Interviewer: The target is a bacterial DNA methyltransferase: MPNARTLCKSMTDAERRLWSLLRDRQLGGHKFRRQHPLGSYVLDFACVGQQLAVEVDGGQHANSEHDRQRTSWLEEQGWRVLRFWNNEVLTNAEGVIRRIAEALRES

The starting nanobody is: QLQLVESGGGLVQAGGSLRLSCTASGSTVTMGWFRQGPGKEREFVAVIYVDDGSTYYVDSVKGRFTISRDNAKNTLYLQMNSLKSEDTAVYYCAALAIRGISQHFYWGKGTRVTVSS

Here is the predicted structure of the unmutated complex.
Amino acid sequence: MPNARTLCKSMTDAERRLWSLLRDRQLGGHKFRRQHPLGSYVLDFACVGQQLAVEVDGGQHANSEHDRQRTSWLEEQGWRVLRFWNNEVLTNAEGVIRRIAEALRES
Amino acid sequence: QLQLVESGGGLVQAGGSLRLSCTASGSTVTMGWFRQGPGKEREFVAVIYVDDGSTYYVDSVKGRFTISRDNAKNTLYLQMNSLKSEDTAVYYCAALAIRGISQHFYWGKGTRVTVSS
Repeated sequence: MPNARTLCKSMTDAERRLWSLLRDRQLGGHKFRRQHPLGSYVLDFACVGQQLAVEVDGGQHANSEHDRQRTSWLEEQGWRVLRFWNNEVLTNAEGVIRRIAEALRES
Repeated sequence: QLQLVESGGGLVQAGGSLRLSCTASGSTVTMGWFRQGPGKEREFVAVIYVDDGSTYYVDSVKGRFTISRDNAKNTLYLQMNSLKSEDTAVYYCAALAIRGISQHFYWGKGTRVTVSS
């Protein structure tokens, strides 16, 4: 099989920033993984135990239909998806982390 | 389905001012403006968080642009002062909103701003 799942994009500055706050169980003791494969998708960040995907996007391309299809499929597998813009992470990392923590408490 | 409708674009001379508006048909978590200039990718301009009203801007517009929101009208604004030719772009209203158990992006169709020198 061609390596669609091994074709990793370079981490953006926003992805590096968010990972620095999620790694090593820093957020409430929850284990996050980067570039987590699930079905035909690769999730930016995944808390497998809570089935929470966190996706970070620069907004360069407006493709709402693709995002809906991806989210619908993930929800059928029992996952929730939180999306944030890259600039939210870079400008308000604390707010992003609070929303992720809130989602983890609600599961 | 959340809908976002922009207005307020137009032609303005450099140094001038323009105010963009965007009305949302439902509740949002975060709203913002992006823009796409000729031959360029869409880029972030400004964001406002609905819960606490905090705002953030791309460096190139700091001090010139102000994002704000009227809760009663469910309307987002972008006040653009001291406009420059490089601000010429289609400006898109954008939002993050909850649908079901997930948070989704929503986009308006855009409003054109042309800054002439």

Where do they meet?

Designer: Numbering sequentially along each chain, binder Thr30, Phe34, Val47, Ala94, Leu96 and Phe105 surround target Trp85, while binder residues 101 to 103 run beside the target's Arg80 to Arg83 strand. All structures and outcomes here are computed, with no experimental confirmation.

Interviewer: What's the predicted outcome of Gly32→Leu + Ser54→Thr + Tyr56→Lys?

Designer: A reduction in binding, so the start remains our reference, the best design so far. Binder Tyr56 rests against target Thr91, Gly32 grazes Trp85, and Ser54 has no steady partner. The candidate has no reliable pose, so the cause is unclear.

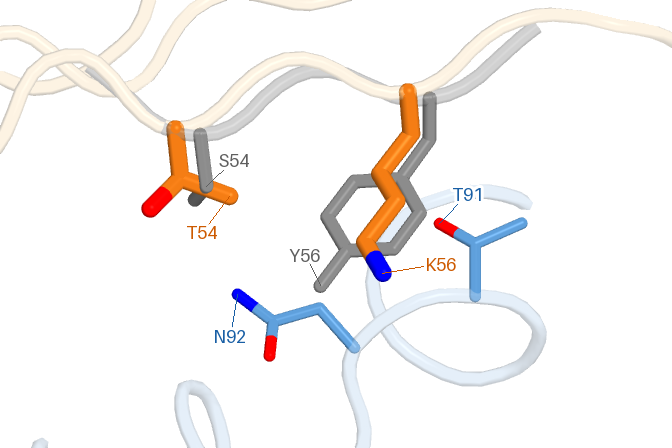
Tyr56→Lys and Ser54→Thr with target Thr91 and Asn92, old side chains in gray, new in orange and target residues in blue. These views use one predicted model apiece and draw its polar contacts as dashes; the text follows the consensus of the predictions, so the two can differ.

Interviewer: Does Thr30→Gln + Ala95→Tyr leave predicted binding increased, decreased or unchanged?

Designer: Greatly decreased, with no dependable placement. Binder Thr30 touches target Trp85 and hydrogen-bonds to Glu88 and Arg99, while Ala95 skims Trp85. Either larger replacement could crowd that area.

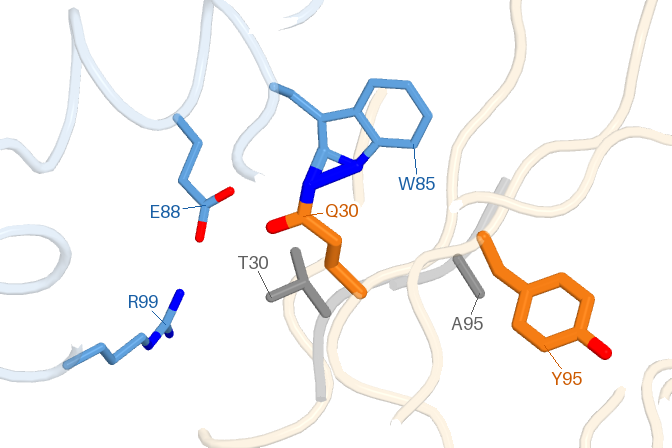
Thr30→Gln and Ala95→Tyr with target Trp85, Glu88 and Arg99.

Interviewer: Is Phe105→Glu expected to be beneficial, detrimental or neutral?

Designer: Strongly detrimental, and the pose becomes uncertain. The ring lies against target Asp57, Arg83, Phe84 and Trp85. Glutamate probably sacrifices that packing and brings negative charge toward Asp57.

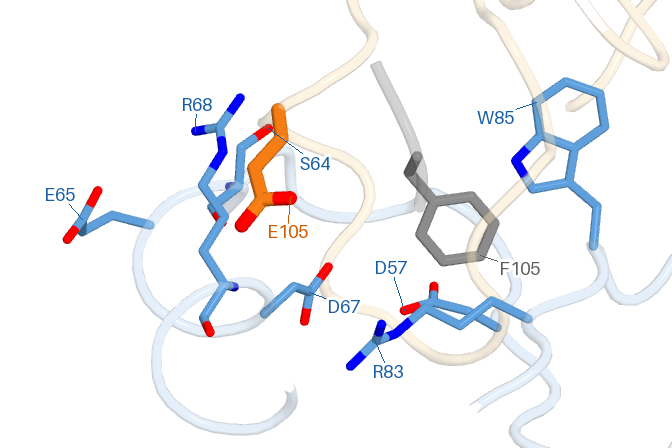
Phe105→Glu overlaid on the reference pose, with target residues including Asp57, Arg83 and Trp85.

Interviewer: Is Leu96→Glu + Tyr106→Gln predicted to bind more strongly?

Designer: Yes, and it becomes the reference. Binder Glu96 keeps leucine's contact with target Trp85 and adds a hydrogen bond to its backbone, despite the like charge of nearby Glu88. Neither residue at 106 makes steady contact. Binder Gln103 gains a hydrogen bond to target Arg99, while binder Val29, Thr30 and His104 lose contacts. The new bonds may outweigh those losses.

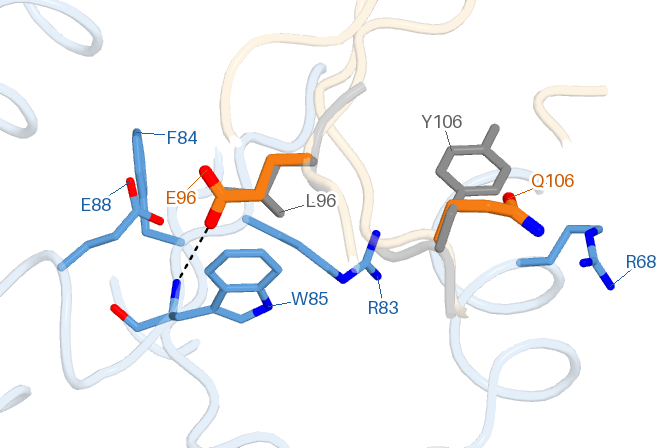
Leu96→Glu and Tyr106→Gln with target residues including Arg68, Trp85 and Glu88.

Interviewer: Will the target be held less tightly after Arg99→Glu + Gln103→Thr?

Designer: Yes, less tightly, by prediction. Binder position 99 swaps a like-charge encounter with target Arg68 for a salt bridge. However, Thr103, though still bonded to the strand, loses glutamine's contacts with target Leu82 and Arg99, which may cost more.

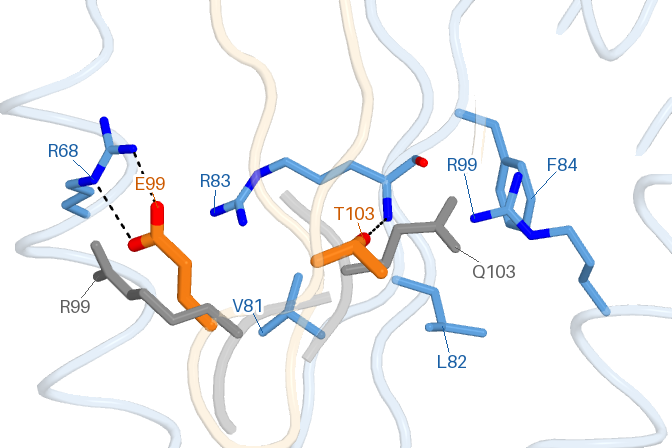
Arg99→Glu and Gln103→Thr with target Arg68, Val81 to Phe84, and Arg99.

Interviewer: Is Gly32→Ser + Val47→Ala + Ala95→Gly worse than the reference?

Designer: Yes, predicted to be far worse, with no trustworthy pose. Binder Val47 presses on target Trp85, and the other two brush it. Shrinking residues 47 and 95 might loosen that pocket, but no mutation is isolated.

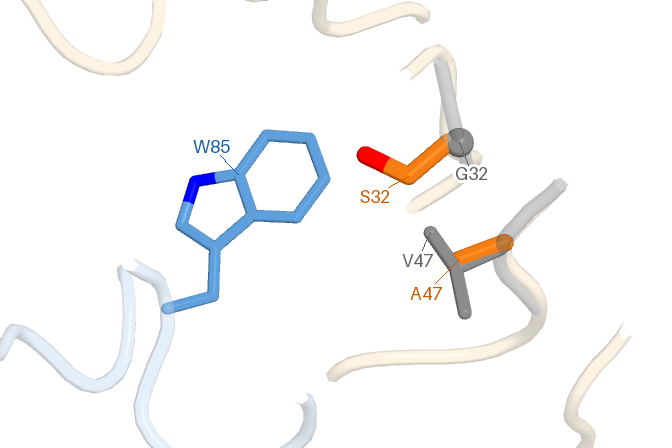
Val47→Ala and Gly32→Ser overlaid on the reference pose beside target Trp85.

Interviewer: What's the computed outcome of Gly100→Arg?

Designer: A large reduction, leaving the pose unresolved. Gly100 has no steady target contact, so contacts don't explain it. Perhaps the loop needs a backbone shape that glycine allows.

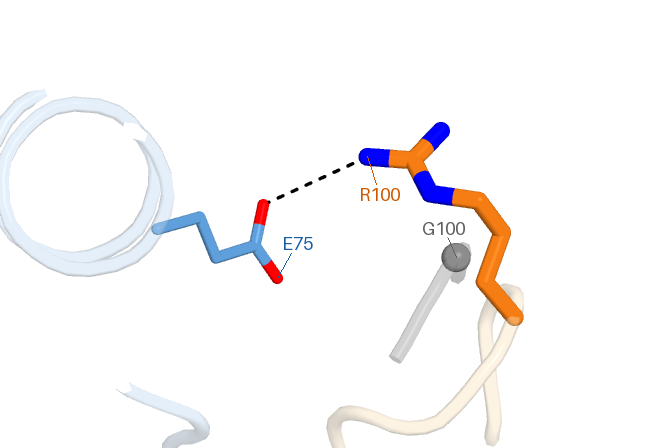
Gly100→Arg with target Glu75.

Interviewer: How would you classify predicted binding after Met31→Phe + Ser102→Thr?

Designer: Sharply decreased, without a convincing placement. Binder Ser102 hydrogen-bonds to target Glu75 and the Val81 backbone, while Met31 just reaches Trp85. Either position may lack room for extra bulk.

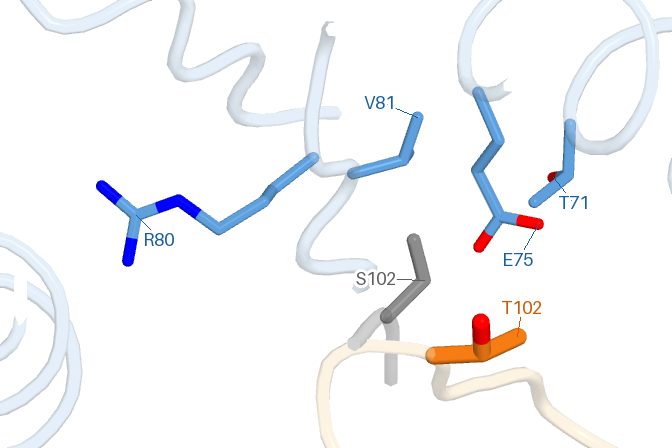
Ser102→Thr overlaid on the reference pose, with target Thr71, Glu75, Arg80 and Val81.

Interviewer: Which label fits Ala94→Ile + Glu96→His + Ile101→Tyr?

Designer: Highly detrimental in the prediction, with no settled pose. Binder Ala94 and Glu96 contact target Trp85, and Ile101 leans on Glu75 and Arg80. All three grow, so crowding is plausible but hard to locate.

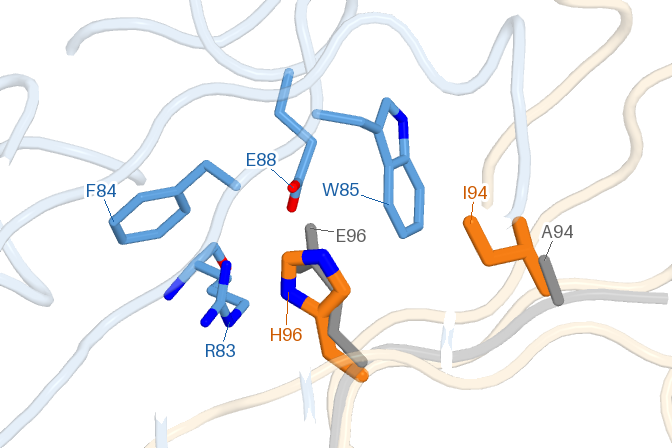
Glu96→His and Ala94→Ile with target Arg83, Phe84, Trp85 and Glu88.

Interviewer: Is Ala94→Trp predicted to bind more strongly?

Designer: No, it appears to bind far more weakly and cannot be placed reliably. Alanine's methyl already meets target Trp85, so an indole probably takes space that the target's ring needs.

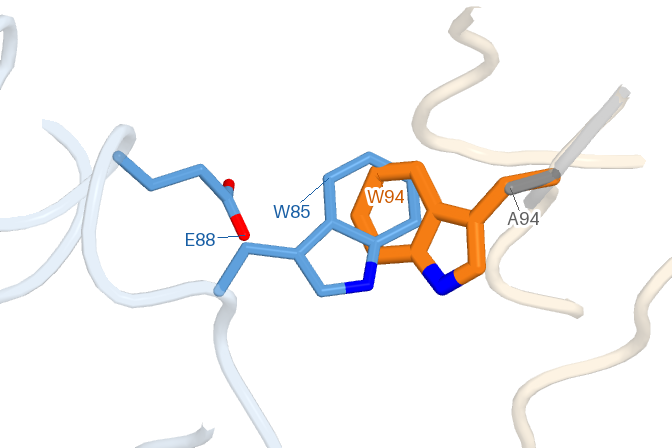
Ala94→Trp overlaid on the reference pose, with target Trp85 and Glu88.

Interviewer: Will the target be bound less tightly after Glu96→Thr + Gln103→Glu?

Designer: Yes, much less tightly, as modelled. Binder Glu103 forms a salt bridge with target Arg99, but Thr96 loses the hydrogen bond to Trp85's backbone and scarcely reaches that residue. The charge pair seemingly cannot compensate, though either mutation could contribute to the drop.

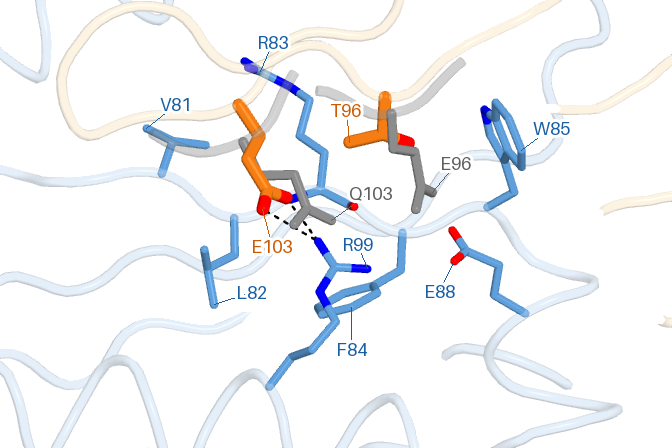
Gln103→Glu and Glu96→Thr with target Val81 to Trp85, Glu88 and Arg99.

Interviewer: Is Phe105→Trp worse than the reference?

Designer: Yes, computed to be far worse, and its placement is doubtful. Tryptophan is still aromatic, so the space among target Asp57, Arg83, Phe84 and Trp85 seems to suit phenylalanine's particular size and shape.

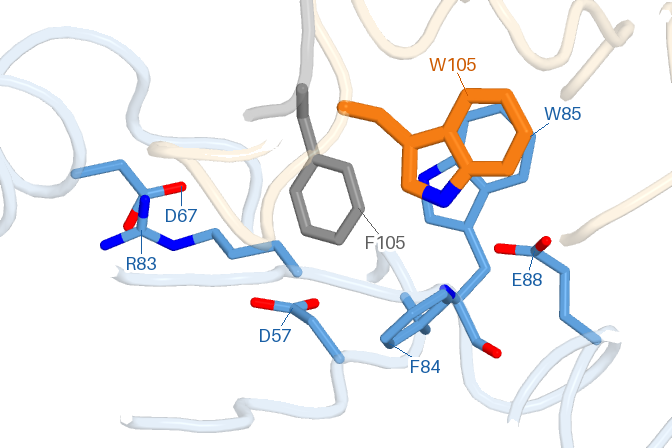
Phe105→Trp overlaid on the reference pose, with target residues including Asp57 and Arg83 to Trp85.

Interviewer: What's the expected outcome of Met31→Lys?

Designer: A large reduction, with no clear pose. Methionine's faint contact with target Trp85 hardly explains that. It may support the nanobody's own fold, where a charge would fit poorly.

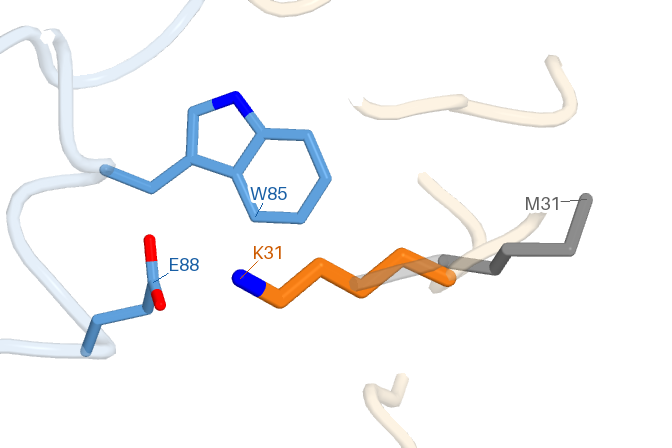
Met31→Lys overlaid on the reference pose, with target Trp85 and Glu88.

Interviewer: Is predicted binding increased, decreased or unchanged by Thr55→Ala + Glu96→Ile + Ile101→Thr?

Designer: Increased, making this the reference. Binder Ile96 gives up glutamate's hydrogen bond but nestles against target Arg83, Phe84 and Trp85, and removes the like charge near Glu88. Binder Thr101 keeps contact with target Arg80 but not Glu75, and position 55 still has no steady partner. Elsewhere, binder Tyr49 gains a hydrogen bond to target Asn92, while Gln103 loses its bond to target Arg99. Packing at 96 may help, but the credit belongs to the set.

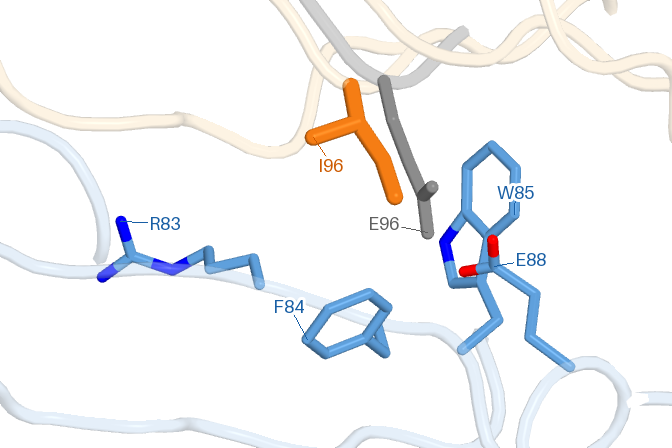
Glu96→Ile with target Arg83, Phe84, Trp85 and Glu88.

Interviewer: Is Gln106→Tyr beneficial, detrimental or neutral?

Designer: Predicted beneficial, so it is carried forward. Glutamine only brushes target Ser64 and Arg68, and the restored tyrosine has no steady contact, suggesting an indirect effect. Binder Thr101 gains hydrogen bonds to target Glu75, though binder Thr30 and Ile96 lose some packing. This hints that Glu96 drove the earlier paired gain, although the surrounding sequence differs.

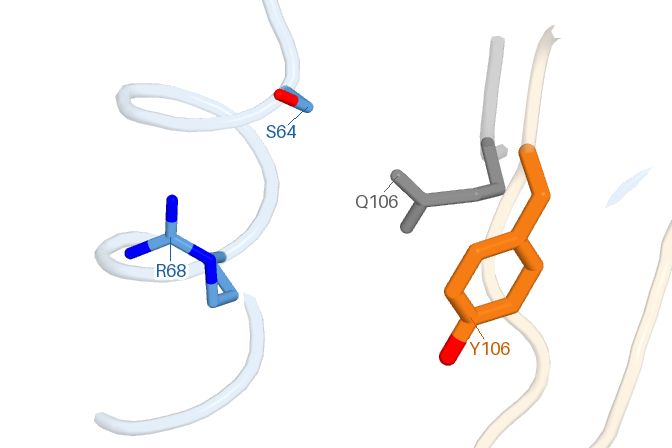
Gln106→Tyr with target Ser64 and Arg68.

Interviewer: Is Ser54→Thr + Ser102→Asp predicted to bind more strongly?

Designer: No, far more weakly, and no credible pose emerges. Binder Ser54 hardly meets target Arg99, whereas Ser102 hydrogen-bonds to target Glu75, which would probably repel aspartate. Still, Ser54→Thr also appears in an earlier losing candidate and cannot be cleared.

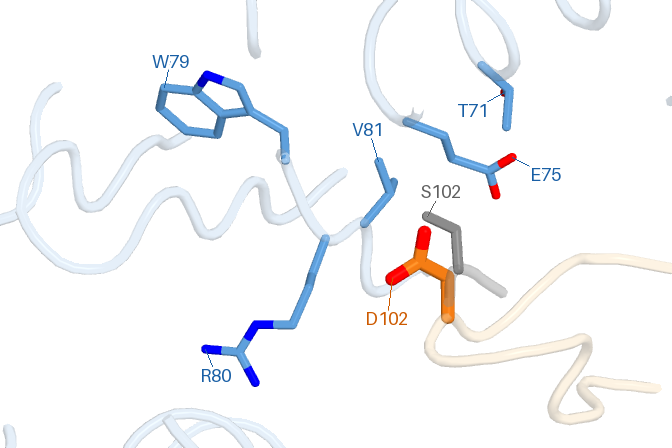
Ser102→Asp with target residues including Glu75, Arg80 and Val81.

Interviewer: Which design is best overall?

Designer: The one differing from the start by Thr55→Ala + Leu96→Ile + Ile101→Thr, predicted to bind far better, with a confidently modelled interface: QLQLVESGGGLVQAGGSLRLSCTASGSTVTMGWFRQGPGKEREFVAVIYVDDGSAYYVDSVKGRFTISRDNAKNTLYLQMNSLKSEDTAVYYCAAIAIRGTSQHFYWGKGTRVTVSS

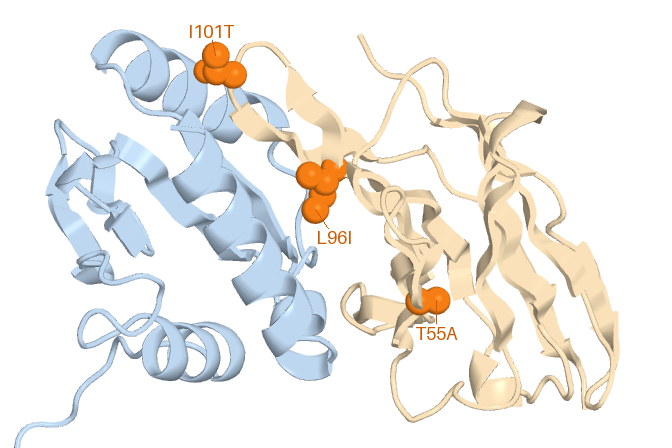
The final complex, target pale blue and binder pale orange, with side chains changed from the start as orange spheres.

Interviewer: What does this target want from a binder?

Designer: The predictions favor a snug hydrophobic pocket for target Trp85, built from binder Phe34, Val47, a small Ala94, Ile96 and Phe105. Glutamate is also accommodated at 96, where it bonds to the target backbone.

They also favor a loop that grips the neighboring strand and helix. Small hydroxyl-bearing Thr101 and Ser102 bond to target Glu75, and Gln103 pairs with Val81 and rests on Leu82. In the final model, binder Tyr49 and Tyr56 hydrogen-bond to target Asn92, and binder Asp51 and Asp52 form salt bridges with target Arg99, though no candidate isolates their worth.

Within the binder, the predictions favor keeping Met31, Gly100 and Tyr106 despite their scant contact. They argue against bulk at 94, an acid or larger ring at 105 and, less certainly, replacing Ser102 or trading close packing for a salt bridge.